Target, hydroxyisourate hydrolase from Sordariomycetes: MASPTKAPITCHILDTTVGAPARNVRVRLQLTSDNTTTTSAPQPSNAAAANKHPSGLPIVFESSTDDDGRVRTWLPYSSPDTPGEVPVYSLEDVLGDIKGPSRWTLRFDTGDYFAAQGKETFFPEVTVVFEVREGQHYHVPLLLAPFSYSTYRGS

Starting design, a 75-residue minibinder: SSREERLRFLIRLLLRADDAQMVRLILERADPSSYPEIREAIEEAGREGDPERMREIASWADEAVAELARERRAQ

Predicted starting complex, target first:
Amino acid sequence: MASPTKAPITCHILDTTVGAPARNVRVRLQLTSDNTTTTSAPQPSNAAAANKHPSGLPIVFESSTDDDGRVRTWLPYSSPDTPGEVPVYSLEDVLGDIKGPSRWTLRFDTGDYFAAQGKETFFPEVTVVFEVREGQHYHVPLLLAPFSYSTYRGS
Amino acid sequence: SSREERLRFLIRLLLRADDAQMVRLILERADPSSYPEIREAIEEAGREGDPERMREIASWADEAVAELARERRAQ
């Protein structure tokens, strides 16, 4: 069997207050800008590079953490505000269509995670904005507590 | 005790660490006076389970402790 293909962007969330993986954390990943909007030639490098799918909807992916606290795969986000529309693009396809650096935003639903445990948190969500370059893999760990967090580009 | 429970939590985090940076971030949360106990717990885990993995974590921990000590001296 061929080895499974790694997603180009992965996450690992550890709950530092209990020393355990943070399971069932919903996560969204959105293309928020690319470099073409910062130059004197403001044309998209492709349809995806205009921050939107050709249908006019934002390019957003969703996932949740597994029992080990990891996000390993992404599905296109299907907005409840646009019933009947199911995006058919993959993260790999979108990244492959972008030339040059692009800016992406992860949103972790940390408020819901702590609320399910009856805990207060300062963070209704944690947002991480980072730059993606062609041909690279990105691992984004999150060391999470109700009133603090740490993140960095992991391996 | 609260101290023992916190140490147990730190060890569980270390056993799940992805890389040296995660180990460093975990150790920044610990009282430096606990580092010898943490180091011993890593070695004990290696004798009971996966020694290659635990040697890797121990190596990252030793590097992190040295790095944090250098940063404190530079203050």

The site on the target combines strand residues, including His12, Leu14, Pro21, Arg70, His139, Pro141 and Leu143, with loop residues such as Thr16, Thr17, Val18, Tyr152 and Ser155. The binder meets it with helix 1, helix 2 and the loop between them. All structures and binding outcomes here come from computation, and none is measured. Each variant adds one mutation to the baseline, the best design up to that point, and is compared with it.

L14I changes binder Leu14, a helix 1 residue with no persistent contact with the target. The predicted binding call is essentially no change. Ile14 also stays clear of the target, so exchanging these similar side chains probably matters little to the interface. Leucine stays.

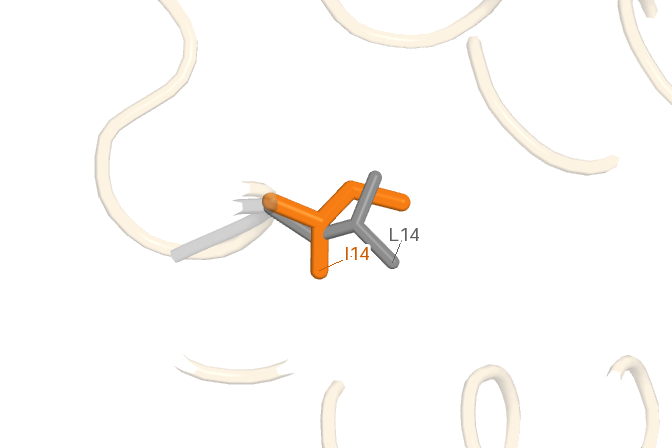
L14I, with no target residue near enough to draw; close-ups show the old side chain in gray, the new one in orange and target residues in blue. These views use one predicted model apiece and draw its polar contacts as dashes; a bond that most other predictions lack is treated as absent in the text.

D18L replaces Asp18 in the binder's loop, which hydrogen-bonds to target His12 and His139, rests against His12 and forms a salt bridge with Arg70. Its predicted effect is to weaken binding greatly. The variant cannot be placed reliably on the target, plausibly because leucine offers this polar patch neither charge nor hydrogen bonds. Aspartate stays.

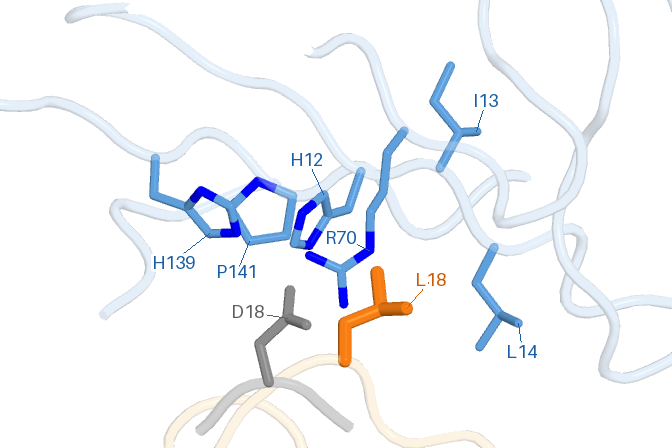
D18L with target His12, Arg70, His139 and Pro141.

L13R alters binder Leu13, which lies in helix 1 against target Leu14, Thr16 and Gly19. Swap in arginine and the design is predicted to be a much weaker binder. No dependable bound arrangement emerges. The likely cause is the cost of burying a long, charged side chain in a largely nonpolar contact, and the mutation is dropped.

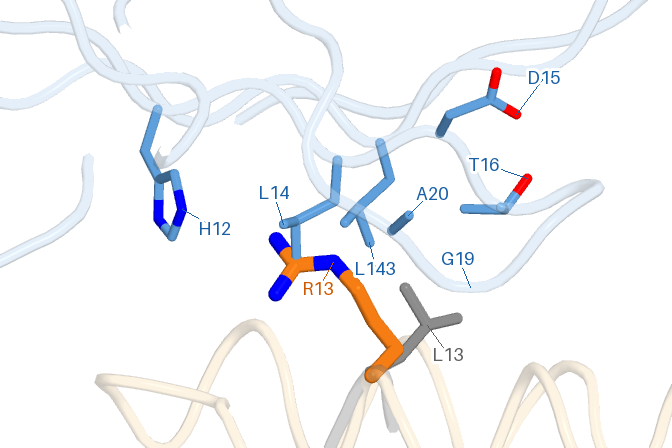
L13R overlaid on the baseline pose, with target Leu14, Thr16, Gly19 and Leu143.

I57V shortens binder Ile57 in helix 4, which has no lasting contact with the target. With this mutation, the modelled interaction is greatly reinforced. Val57 does not engage the target either, although binder Met22 gains packing against target Tyr152. The binder's helices may settle together differently, but the contacts do not explain so large a gain. I57V joins the baseline.

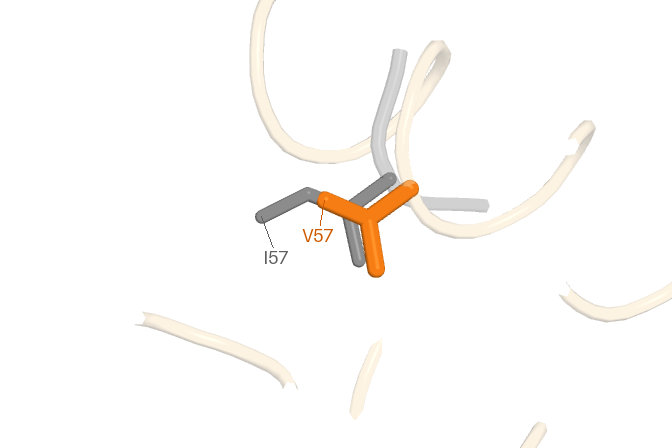
I57V, with no target residue close enough to show.

D18H exchanges binder Asp18, the partner of target His12, His139 and Arg70, for histidine. The computed binding call is a large loss. The variant has no reliable pose from which to read contacts. Histidine can form hydrogen bonds but is bulkier and lacks the negative charge, which suggests that polarity alone is insufficient here. The baseline keeps aspartate.

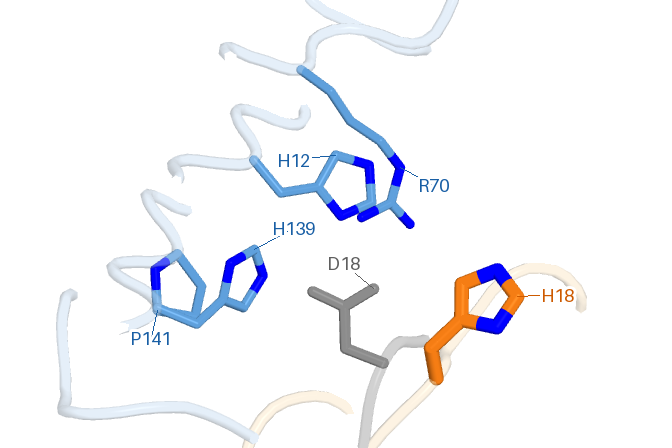
D18H overlaid on the baseline pose, with target His12, Arg70, His139 and Pro141.

R16Y changes binder Arg16 in helix 1, which leans on target Leu14 and Pro21; its initial salt bridge to target Asp68 is absent from this baseline. What R16Y does to predicted binding is strengthen it. Tyr16 covers the same residues, while binder Met22 loses its packing against target Tyr152. A ring may suit this nonpolar surface, though the contacts show no clear advantage. R16Y is carried forward.

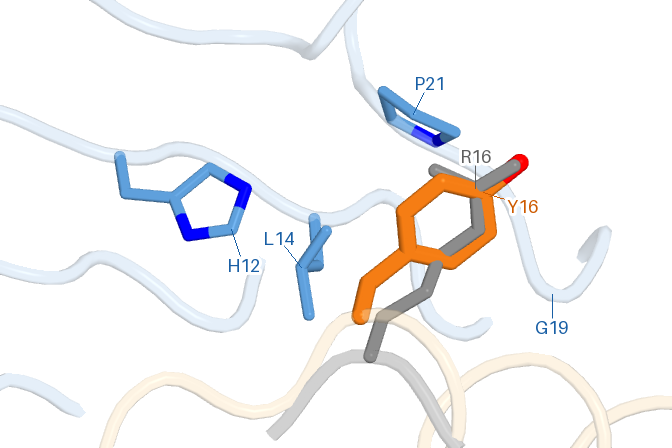
R16Y with target His12, Leu14, Gly19 and Pro21.

L25S replaces binder Leu25 in helix 2, which sits against target Leu143 and Tyr152. With serine swapped in, the binder ends up far weaker in the prediction. Ser25 only grazes those residues, and binder Asp19 stops packing against target Tyr152, although binder Arg29 gains packing against target Thr16. A small polar side chain probably leaves this hydrophobic patch uncovered. Leucine is retained.

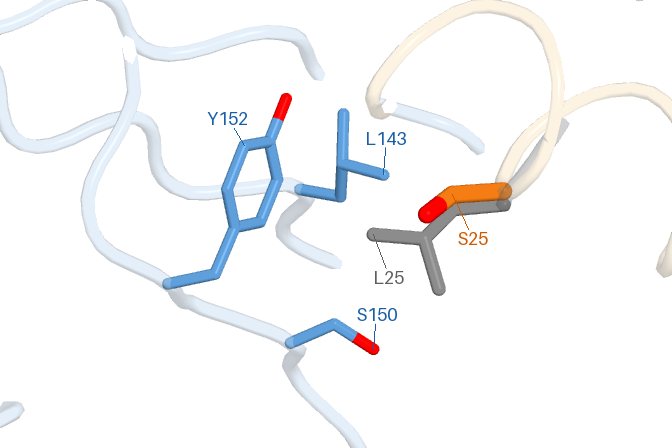
L25S with target Leu143, Ser150 and Tyr152.

F9I changes binder Phe9 in helix 1, which touches target Thr17, Val18 and Gly19. Due to F9I, the predicted interaction is reinforced. Ile9 keeps the contacts with Thr17 and Val18. Binder Arg12 and Arg29 gain packing against target Gly19 and Thr16, respectively, while binder Met22 leaves target Leu14. The smaller branched residue may let the helix sit more snugly by the target loop. The baseline is now F9I/R16Y/I57V.

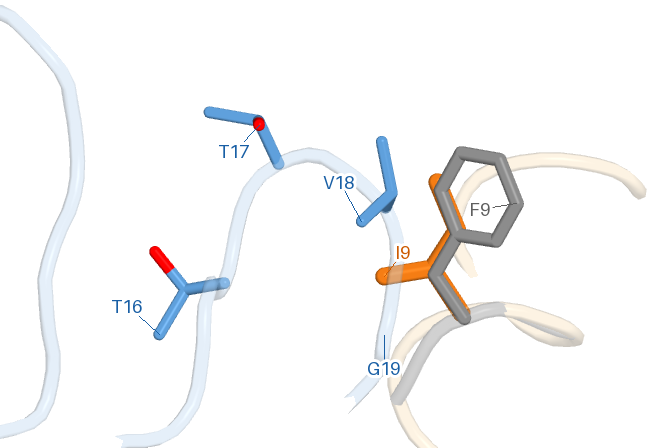
F9I with target Thr16, Thr17, Val18 and Gly19.

D18S puts serine in place of binder Asp18, still bonded to target His12, His139 and Arg70. The predicted call against the target is a loss. Ser18 hardly reaches these partners and, among other shifts, binder Asp19 loses its hydrogen bond to the backbone of target Ser155. Being short and neutral, serine seems unable to sustain the polar network, and it is not adopted.

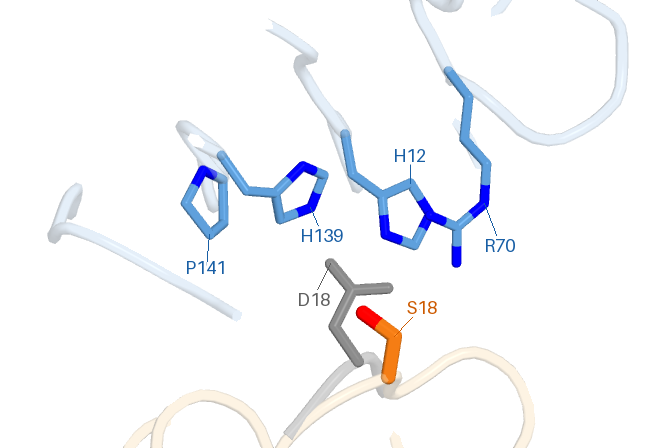
D18S with target His12, Arg70, His139 and Pro141.

Y16R restores arginine where binder Tyr16 rests on target Leu14 and Pro21. It leaves predicted binding about as it is. Arg16 touches the same residues and comes near the like charge of target Arg23, while binder Arg12 loses its hydrogen bond to the backbone of target Gly19. The reversal does not undo the earlier gain, so tyrosine's advantage is uncertain and may depend on the background, which now includes F9I. Tyrosine stays.

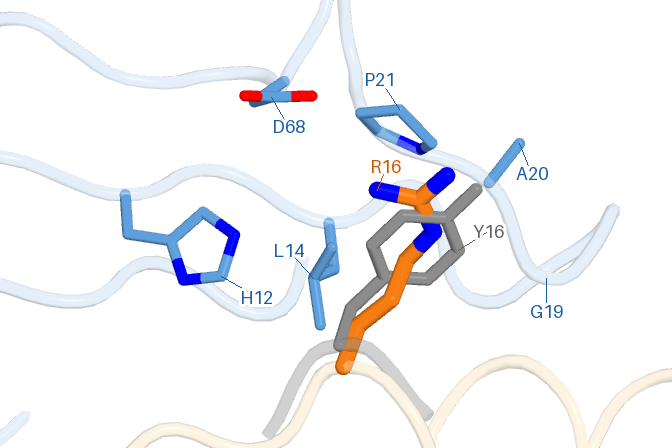
Y16R with target Leu14, Pro21 and Asp68.

L13I puts an isomer in place of binder Leu13, which contacts target Leu14, Thr16 and Gly19. Swap it in and the result is a weaker predicted binder. Ile13 keeps Thr16 and Gly19 but misses target Leu14, and the hydrogen bond from binder Arg12 to target Gly19 disappears. Branching closer to the backbone probably fits less well, despite similar hydrophobicity. Leucine remains.

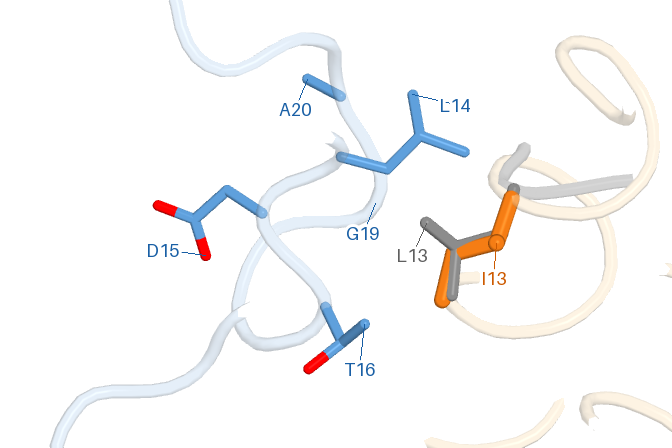
L13I with target Leu14, Thr16 and Gly19.

Q21P changes binder Gln21, which lies early in helix 2 against target Tyr152. The modelled interaction is largely undisturbed. The proline still touches Tyr152, and binder Met22 now packs there too. Proline is often tolerated in the first turn of a helix, which may be why it costs so little. The baseline keeps glutamine.

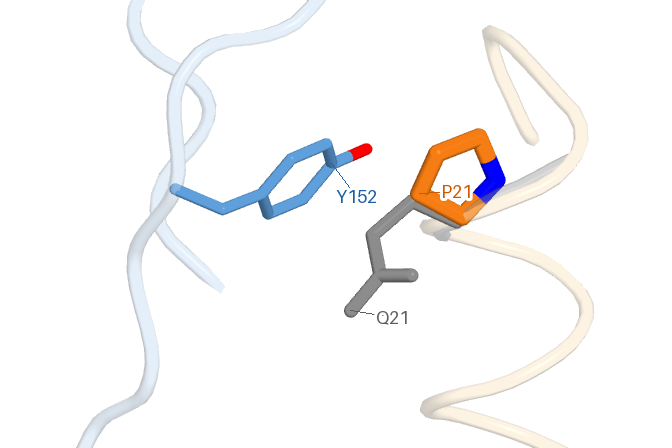
Q21P with target Tyr152.

D18Y substitutes tyrosine for binder Asp18, with its hydrogen bonds to target His12 and His139 and its salt bridge to Arg70. The computed binding call is a loss. Tyr18 hydrogen-bonds to both histidines and lies against them, but the salt bridge is gone, and binder Met22 no longer reaches target Pro141. Every replacement tried here removes the negative charge, making that the likeliest shared cause. Aspartate is kept.

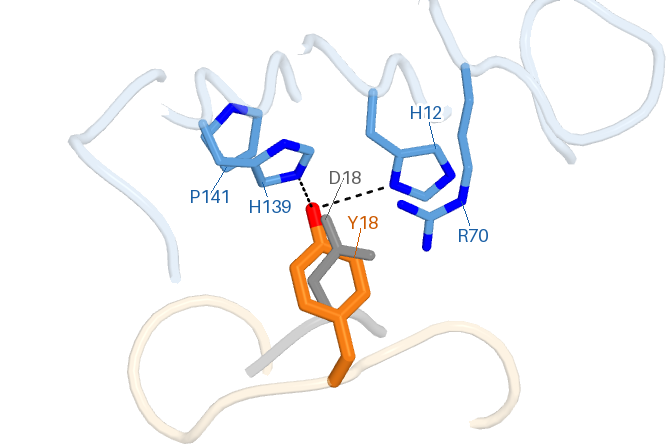
D18Y with target His12, Arg70, His139 and Pro141.

R29Q alters binder Arg29 in helix 2, which touches and hydrogen-bonds to target Thr16. Its expected effect is to leave binding much as it is. Gln29 makes no stable contact with the target, so the arginine's contact apparently contributes little. The mutation is not carried forward.

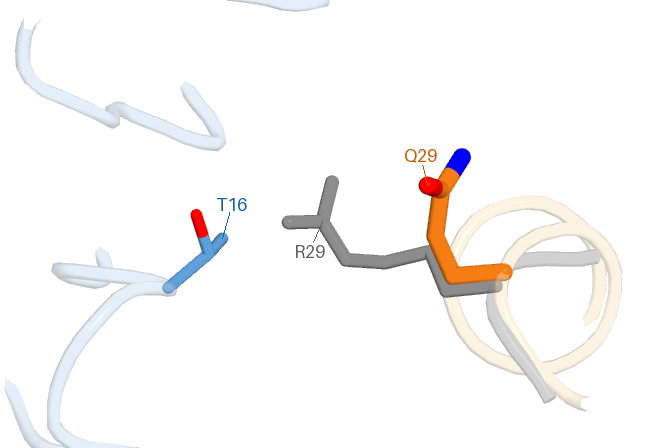
R29Q with target Thr16.

L13F brings an aromatic ring to the spot where binder Leu13 meets target Leu14, Thr16 and Gly19. With it swapped in, the design ends up a far weaker binder by prediction. Phe13 keeps those contacts and also reaches target Leu143, but binder Arg12 loses its hydrogen bond to target Gly19. That bond also vanishes in neutral variants, so the contacts alone do not explain the drop; the ring may simply be too bulky. Leucine stays.

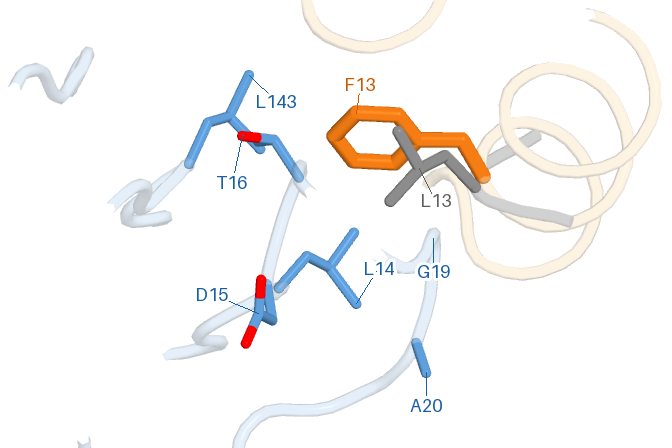
L13F with target Leu14, Thr16, Gly19 and Leu143.

Y16H replaces binder Tyr16, lying on target Leu14 and Pro21, with a smaller ring. The predicted interaction is essentially undisturbed. His16 keeps that packing, although binder Arg12 again gives up its bond to target Gly19. Covering this surface seems possible with several side chains. Tyrosine is retained.

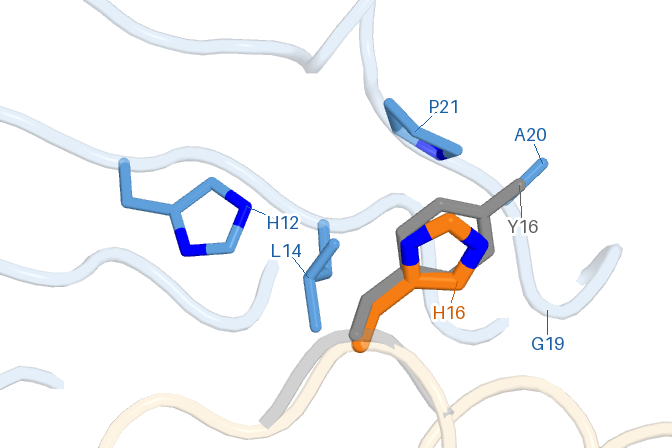
Y16H with target His12, Leu14, Gly19 and Pro21.

The best design overall is F9I/R16Y/I57V, which has a confidently modelled interface and is predicted to bind far better than the start: SSREERLRILIRLLLYADDAQMVRLILERADPSSYPEIREAIEEAGREGDPERMREVASWADEAVAELARERRAQ

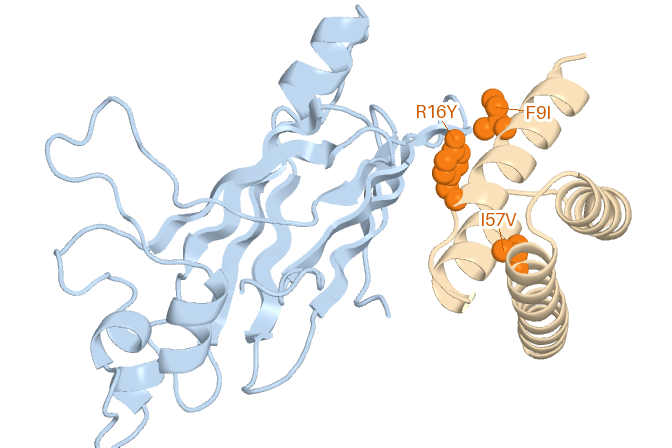
The whole final complex, with the target in pale blue, the binder in pale orange and the side chains changed by F9I/R16Y/I57V as orange spheres.

Against this target, the predictions favor a charged anchor flanked by well-fitted hydrophobic residues. The anchor is binder Asp18, which engages target His12, His139 and Arg70; leucine, histidine, serine and tyrosine all fare worse. Binder position 13 favors leucine against target Leu14, Thr16 and Gly19, where a positive charge, earlier branching and an aromatic ring are each penalized. Binder position 25 appears to need hydrophobic bulk over target Leu143 and Tyr152, so serine is one to avoid.

Elsewhere on the binder, the predictions prefer isoleucine to phenylalanine at position 9, beside target Thr17 and Val18. Binder position 16 covers target Leu14 and Pro21 with tyrosine, though histidine and arginine do about as well in the final background. Binder positions 14, 21 and 29 tolerate the substitutions tried, while binder Arg12, Asp19 and Met22 contact the target but remain untested. Valine is strongly favored over isoleucine at binder position 57, so residues outside the interface can matter to predicted binding too.